Nanobody substitutions at a helical surface of interleukin-20

An exposed isoleucine on a helix of the cytokine interleukin-20 was the landmark of this site, a knob of hydrocarbon around which the starting nanobody gathered side chains from CDR1 and CDR2. Nothing was tested at the bench: all structures and effects on binding were computed.

Target sequence: MKGFGLAFGLFSAVGFLLWTPLTGLKTLHLGSCVITANLQAIQKEFSEIRDSVQAEDTNIDIRILRTTESLKDIKSLDRCCFLRHLVRFYLDRVFKVYQTPDHHTLRKISSLANSFLIIKKDLSVCHSHMACHCGEEAMEKYNQILSHFIELELQAAVVKALGELGILLRWMEEML

Starting nanobody: EVQLVESGGGLVQAGGSLRLSCVASGITIENSVTAWYRQPPGNERDWVATIHKTRVLYADSVKGRFTVSRDNAKNTLYLQMNSLEPEDTATYYCWDKKGDIWGQGTLVTVSS

Backbone model:
Amino acid sequence: MKGFGLAFGLFSAVGFLLWTPLTGLKTLHLGSCVITANLQAIQKEFSEIRDSVQAEDTNIDIRILRTTESLKDIKSLDRCCFLRHLVRFYLDRVFKVYQTPDHHTLRKISSLANSFLIIKKDLSVCHSHMACHCGEEAMEKYNQILSHFIELELQAAVVKALGELGILLRWMEEML
Amino acid sequence: EVQLVESGGGLVQAGGSLRLSCVASGITIENSVTAWYRQPPGNERDWVATIHKTRVLYADSVKGRFTVSRDNAKNTLYLQMNSLEPEDTATYYCWDKKGDIWGQGTLVTVSS
Repeated sequence: MKGFGLAFGLFSAVGFLLWTPLTGLKTLHLGSCVITANLQAIQKEFSEIRDSVQAEDTNIDIRILRTTESLKDIKSLDRCCFLRHLVRFYLDRVFKVYQTPDHHTLRKISSLANSFLIIKKDLSVCHSHMACHCGEEAMEKYNQILSHFIELELQAAVVKALGELGILLRWMEEML
Repeated sequence: EVQLVESGGGLVQAGGSLRLSCVASGITIENSVTAWYRQPPGNERDWVATIHKTRVLYADSVKGRFTVSRDNAKNTLYLQMNSLEPEDTATYYCWDKKGDIWGQGTLVTVSS
């Protein structure tokens, strides 16, 4: 097919070439805070390490990210604050701390960390403009996540939290 | 009745030190998860540190300057604050998971 049939569906040759680098950015709505992120790229990079990281997790009956089922269950004004704390939690307590001899996995975690640093920066702008309120509900749910994390041994907690990243990414996708 | 009561706040010059206390009553905090939070004037409450047994997590902004400890005999959580900066000015709160309760807070003012 000369017009990109089976491989790419409805895109023309010109449309395909122009679309792929620019179509990954999506807008997340977190109450008054609006940010952009390439969630598809982040999800793809996590998918490359997900199975191996989750296989390391021996505590299958426990969840760290269990205080809510969706960001939609949190008051609109508090969603930015909750996500801001979670992004900082993954950067400071998970990505930075996780250890493996597998260089491929380390490169993917570094790439995930770089993507989260961009998101952290955008959320900090919302916070500085008072669009990122930290109400009691947001802080309570974050407290519960920290409590679940610290109750596990450090290595077990880090492995489990990294394996649960898909839950956070799904919560973010629901904000599109 | 379950209570947390913070104390030890006050006015201190930049570079100084202060020790905050959080006395628990009606619950035993020895094996509970407990935490320090702070609320700068006109800003939102922000996480400082969390302790469970011997393991402590610190926010990056206070790591190396603040130390959390616990005296189980006195059922008291402490926050030792060293090398204080004007940005540390806030009302400091403690929280306990077992009681699911906050204290009333103690004000720390760091002057330049």

Numbering runs sequentially along each chain and follows no antibody scheme. The target's isoleucine, Ile150, lay against the binder's Val33, Thr50, His52, Arg55 and Leu57. CDR3 faced the target's Glu140, Asn143, Ser147 and Glu151, while framework residues extended the interface. Each variant was made from, and compared with, the best nanobody up to that point, called the parent sequence.

1. Arginine 55 to asparagine and tyrosine 58 to glycine, both in CDR2, were together predicted to weaken binding greatly. Arg55 had rested against the target's Ile150 and Leu154 and hydrogen-bonded to the Leu152 backbone, while the Tyr58 backbone had bonded to the target's Arg93. The variant could not be placed reliably. Shorter reach or glycine's flexibility may have been responsible, but their effects could not be separated.

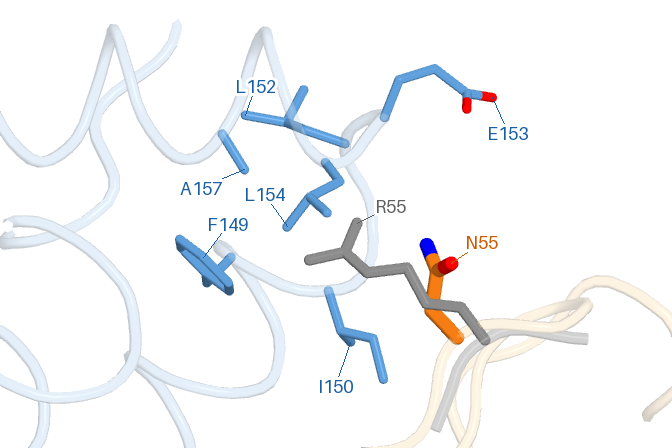
Arginine 55 to asparagine near the target's Ile150, Leu152 and Leu154, with the old side chain gray, the new one orange and target residues blue. The close-ups each come from a single predicted structure, whose polar contacts are dashed; a bond that most other predictions lack is treated as absent in the text.

2. With leucine 57 to asparagine in CDR2 and lysine 97 to phenylalanine in CDR3, the modelled interface deteriorated sharply. Leu57 had touched the target's Arg93, Phe149 and Ile150, and Lys97 had made a hydrogen bond to Ser147 and a salt bridge to Glu151. No dependable binding geometry emerged, plausibly because both a nonpolar contact and a charge pair were removed.

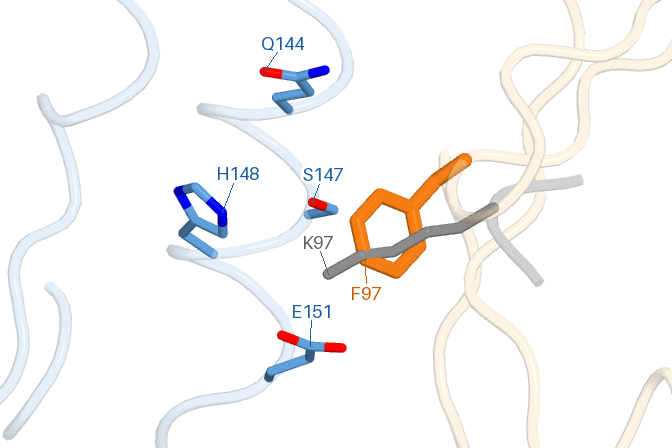
Lysine 97 to phenylalanine, overlaid on the parent's pose beside the target's Ser147 and Glu151.

3. Tyrosine 58 to tryptophan had a strongly positive predicted effect and entered the parent sequence. Either residue hydrogen-bonded to the target's Arg93 through its backbone, so the local contacts did not explain the gain. In CDR3, Trp95 newly packed against the target's Ser147 and Lys97 against Glu151, suggesting a shift in how the nanobody sat.

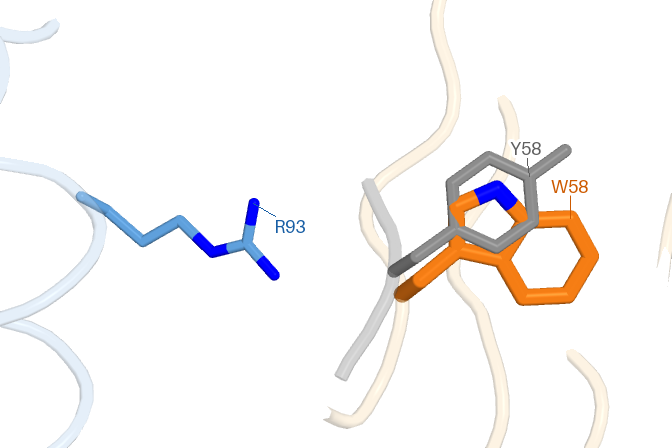
Tyrosine 58 to tryptophan beside the target's Arg93.

4. Leucine 57 to isoleucine was predicted to weaken binding severely. Isoleucine still met the target's Ile150 but no longer reached Arg93 or Phe149, and the recently gained CDR3 packing disappeared. These side chains are isomers, so shape was the likely cause: isoleucine branches closer to the backbone and has less bulk at its tip.

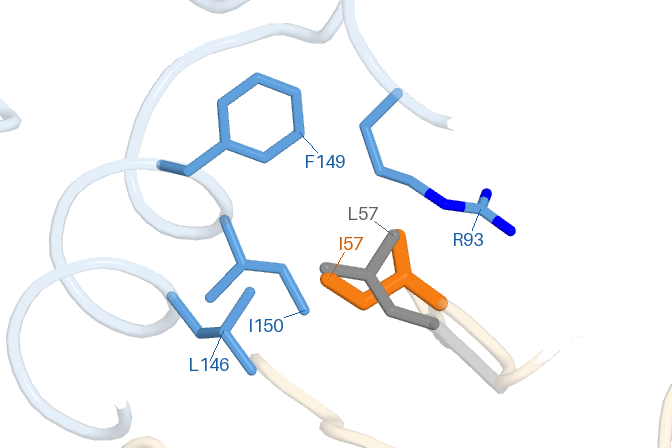
Leucine 57 to isoleucine among the target's Arg93, Phe149 and Ile150.

5. Aspartate 100 to serine, in CDR3, improved the modelled interface and was carried forward. Aspartate had sat near the target's Glu140, whereas neutral serine only grazed Glu140 and Gln144, which probably relieved charge repulsion. Framework Asp46 also picked up salt bridges to the target's Arg84 and Arg88 and a hydrogen bond to His85. Some contacts lapsed, including that of binder Leu57 with target Arg93.

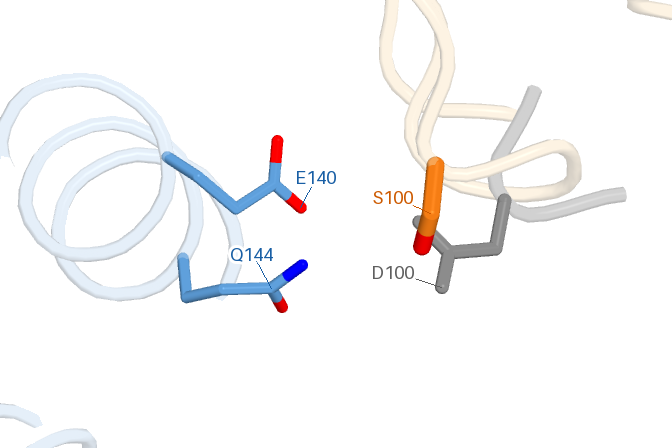
Aspartate 100 to serine opposite the target's Glu140 and Gln144.

6. For tryptophan 95 to histidine, in CDR3, the predicted effect was strongly negative. In the parent, Trp95 lay against the target's Glu140 and Asn143 and hydrogen-bonded to Glu140. The variant had no trustworthy placement. Histidine can also donate a hydrogen bond, but its smaller ring may have lacked the indole's reach and surface.

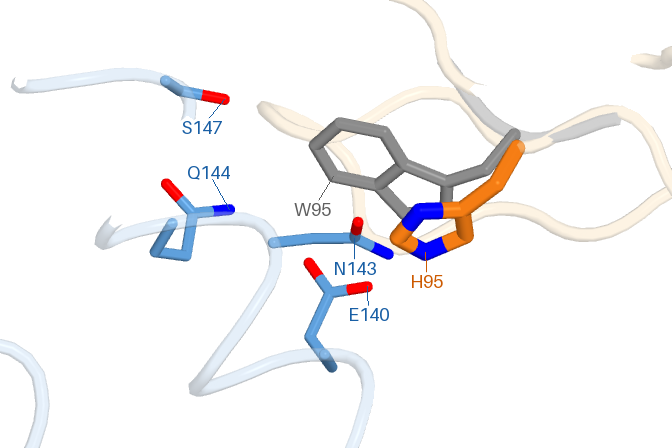
Tryptophan 95 to histidine, overlaid on the parent's pose near the target's Glu140 and Asn143.

7. Valine 33 to tyrosine, in CDR1, made the modelled interface deteriorate markedly. Valine had nestled against the target's Ser147, Ile150 and Glu151, but with tyrosine the arrangement of the complex was uncertain. A large ring was perhaps hard to accommodate so close to the helix.

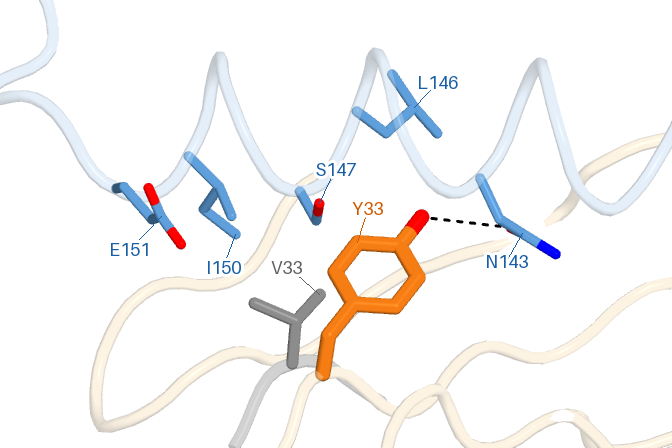
Valine 33 to tyrosine facing the target's Ser147, Ile150 and Glu151.

8. Tryptophan 95 to asparagine was expected to weaken binding considerably. Asparagine lost touch with the target's Glu140 and only brushed Asn143. Framework contacts also went, including the salt bridge from Arg45 to the target's Glu136. Together with the histidine result, this suggested that a small hydrogen-bonding group could not replace the broad indole.

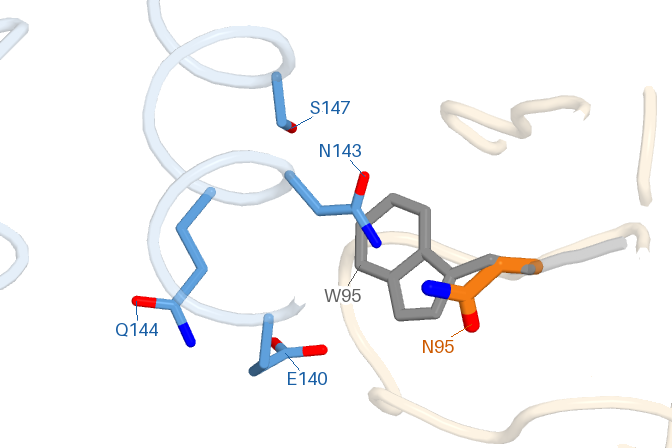
Tryptophan 95 to asparagine beside the target's Glu140 and Asn143.

9. Arginine 55 to lysine with tryptophan 58 to glutamine left predicted binding essentially unchanged, and the parent sequence was retained. Lysine preserved the hydrogen bonds to the target backbone at Ile150 and Leu152, though it lost Leu154. Glutamine kept the backbone bond to the target's Arg93. At least alongside Lys55, therefore, position 58 did not require tryptophan.

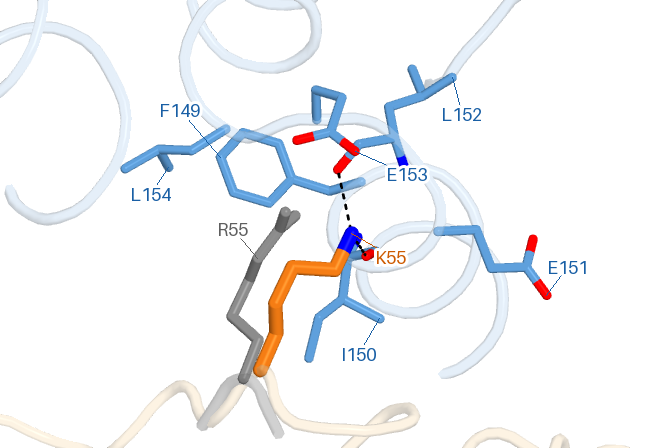
Arginine 55 to lysine near the target's Ile150, Leu152 and Leu154.

10. Arginine 55 to phenylalanine had a negative predicted effect. The ring still leaned on the target's Ile150 but gave up Leu154 and the backbone hydrogen bonds. Since the lysine variant had tolerated losing Leu154, those bonds seemed the more important loss. Carbonyls exposed at a helix end suit a positively charged donor.

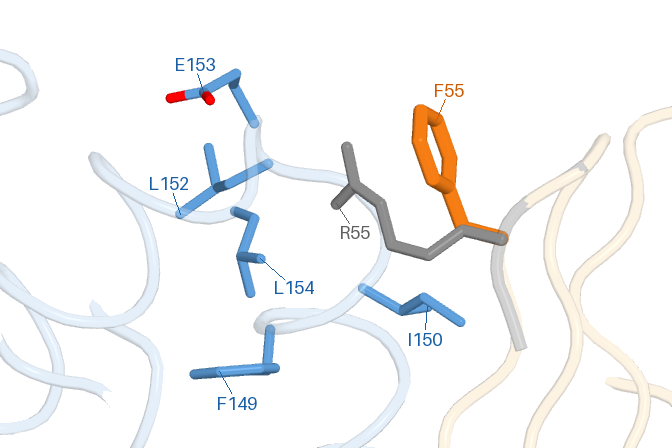
Arginine 55 to phenylalanine beside the target's Ile150, Leu152 and Leu154.

11. After histidine 52 to threonine, in CDR2, the modelled interface deteriorated badly. The histidine ring had covered the target's Ile150 and Glu151, and the variant found no convincing position on the target. Short, branched threonine probably could not span the same surface.

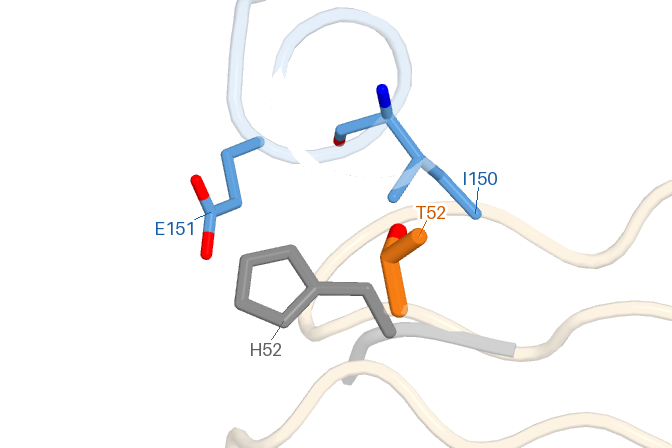
Histidine 52 to threonine, overlaid on the parent's pose at the target's Ile150 and Glu151.

12. Valine 33 to tyrosine combined with leucine 57 to valine was predicted to weaken binding greatly. Tyr33 here retained the target's Ser147, Ile150 and Glu151, while Val57 kept Ile150 but lost Phe149. Framework Trp47 gained packing as Glu44 lost its bonds to the target's His133 and Cys134, hinting at a displaced nanobody. Either substitution could have contributed.

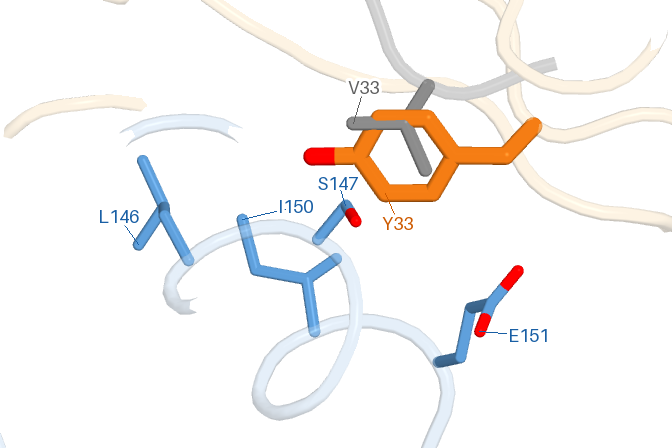
Valine 33 to tyrosine among the target's Leu146, Ser147, Ile150 and Glu151.

13. The predicted effect of threonine 50 to asparagine, in CDR2, was heavily negative. Threonine had pressed against the target's Ile150, and no well-defined complex was obtained with asparagine. Trading a methyl-bearing side chain for a polar amide presumably suited this nonpolar neighbor poorly.

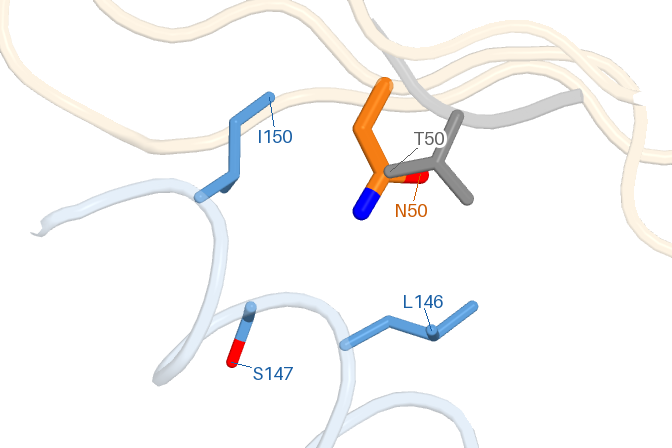
Threonine 50 to asparagine near the target's Leu146 and Ile150.

14. With tryptophan 58 to aspartate and serine 100 to histidine, the modelled interface deteriorated. Asp58 added a salt bridge to the target's Arg93 and His100 hydrogen-bonded to Glu140, while binder Arg55 lost its bond to the target's Leu152 backbone. The new polar contacts may not have repaid the cost of shedding water, although neither substitution was tested alone.

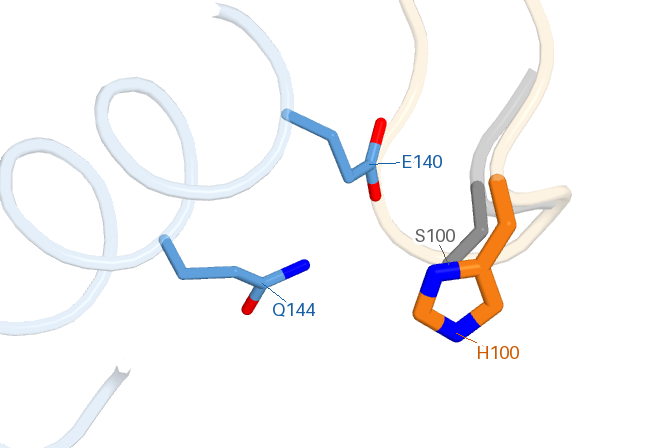
Serine 100 to histidine opposite the target's Glu140 and Gln144.

15. Leucine 57 to phenylalanine was predicted to weaken binding drastically. Leucine had fitted against the target's Phe149 and Ile150, whereas the aromatic variant could not be positioned with confidence. As with isoleucine, being hydrophobic was apparently insufficient without leucine's shape.

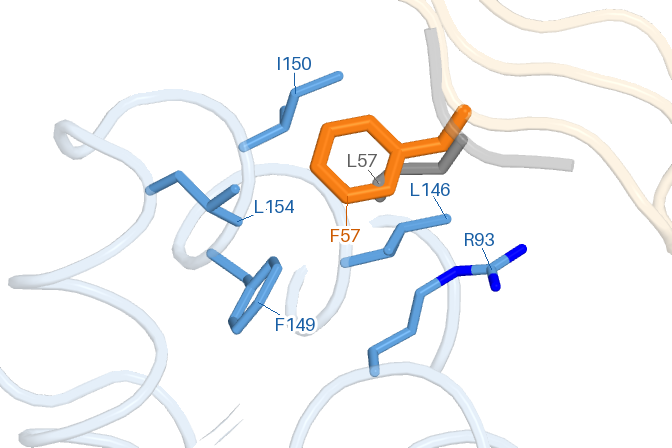
Leucine 57 to phenylalanine among the target's Arg93, Phe149 and Ile150.

16. Isoleucine 51 to threonine and histidine 52 to phenylalanine, both in CDR2, were predicted to strengthen binding, and the pair joined the parent sequence. Position 51 only skimmed the target's Ile150 before and after. Phe52 covered Ile150 and Glu151 as histidine had, and binder Arg55 gained a hydrogen bond to the Glu151 backbone. A less polar ring may have suited Ile150 better, but the credit belonged to the pair.

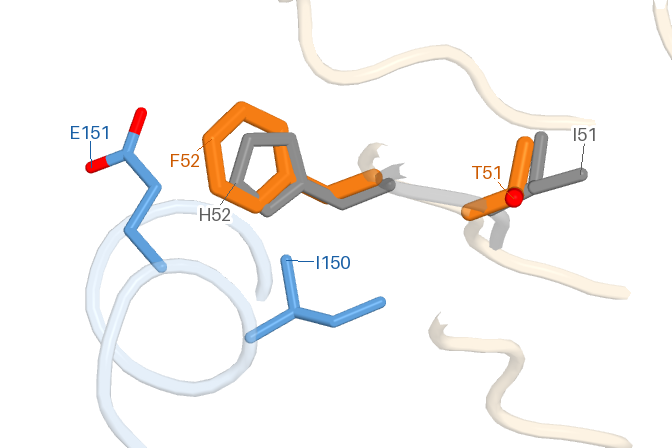
Histidine 52 to phenylalanine and isoleucine 51 to threonine beside the target's Ile150 and Glu151.

17. Threonine 34 to asparagine, in CDR1, had a neutral predicted effect and was not kept. Neither side chain made lasting contact with the target, consistent with a position outside the interface.

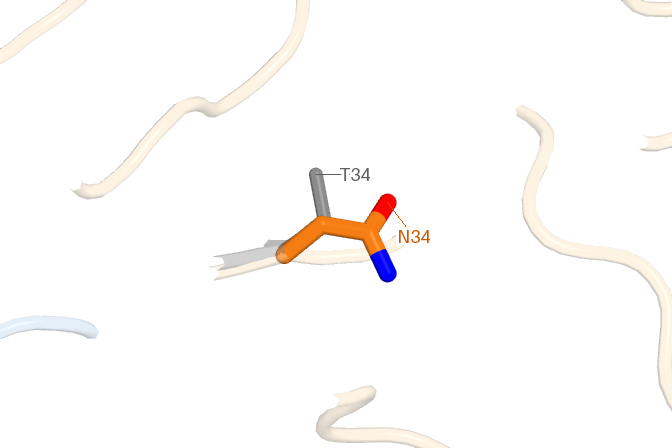
Threonine 34 to asparagine, with no target residue near enough to be drawn.

The best design overall carried Thr51, Phe52, Trp58 and Ser100, and its modelled interface was confidently placed and greatly improved over the start.

Final nanobody: EVQLVESGGGLVQAGGSLRLSCVASGITIENSVTAWYRQPPGNERDWVATTFKTRVLWADSVKGRFTVSRDNAKNTLYLQMNSLEPEDTATYYCWDKKGSIWGQGTLVTVSS

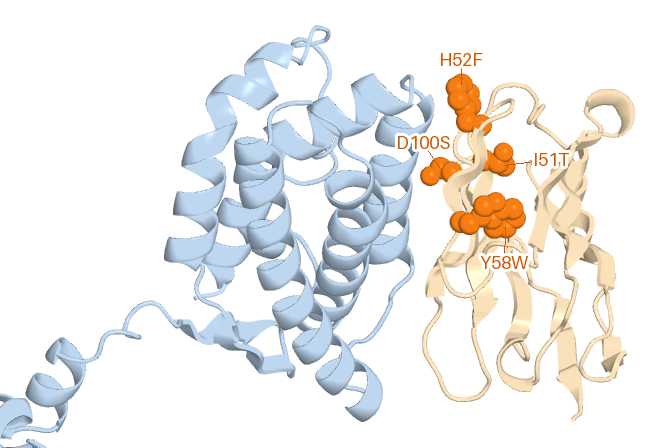
The final complex, with the target pale blue, the binder pale orange and side chains that differ from the start as orange spheres.

Against this target, the predictions favored a closely fitted collar around Ile150: compact valine at binder position 33, threonine at 50, a ring at 52, and leucine at 57, which also reached the target's Phe149. At binder position 55 they favored a long, positively charged donor for the target's backbone carbonyls. Tryptophan outperformed tyrosine at 58 for unclear reasons, and glutamine was tolerated there alongside Lys55.

In CDR3, the predictions favored a broad tryptophan at 95 over the target's Glu140 and Asn143, and a small neutral residue at 100, where serine hydrogen-bonded to Glu140 in the final model. Binder Lys97 paired with the target's Glu151 but was never changed alone. The framework was not varied, but its Tyr37 and Trp47 lay along the target helix and its Asp46 paired with the target's Arg84 and Arg88. The substitutions to avoid, according to the predictions, were added bulk at 33, an amide at 50, loss of the ring at 52, loss of the donor at 55, a different shape at 57, a smaller residue at 95 and a negative charge at 100.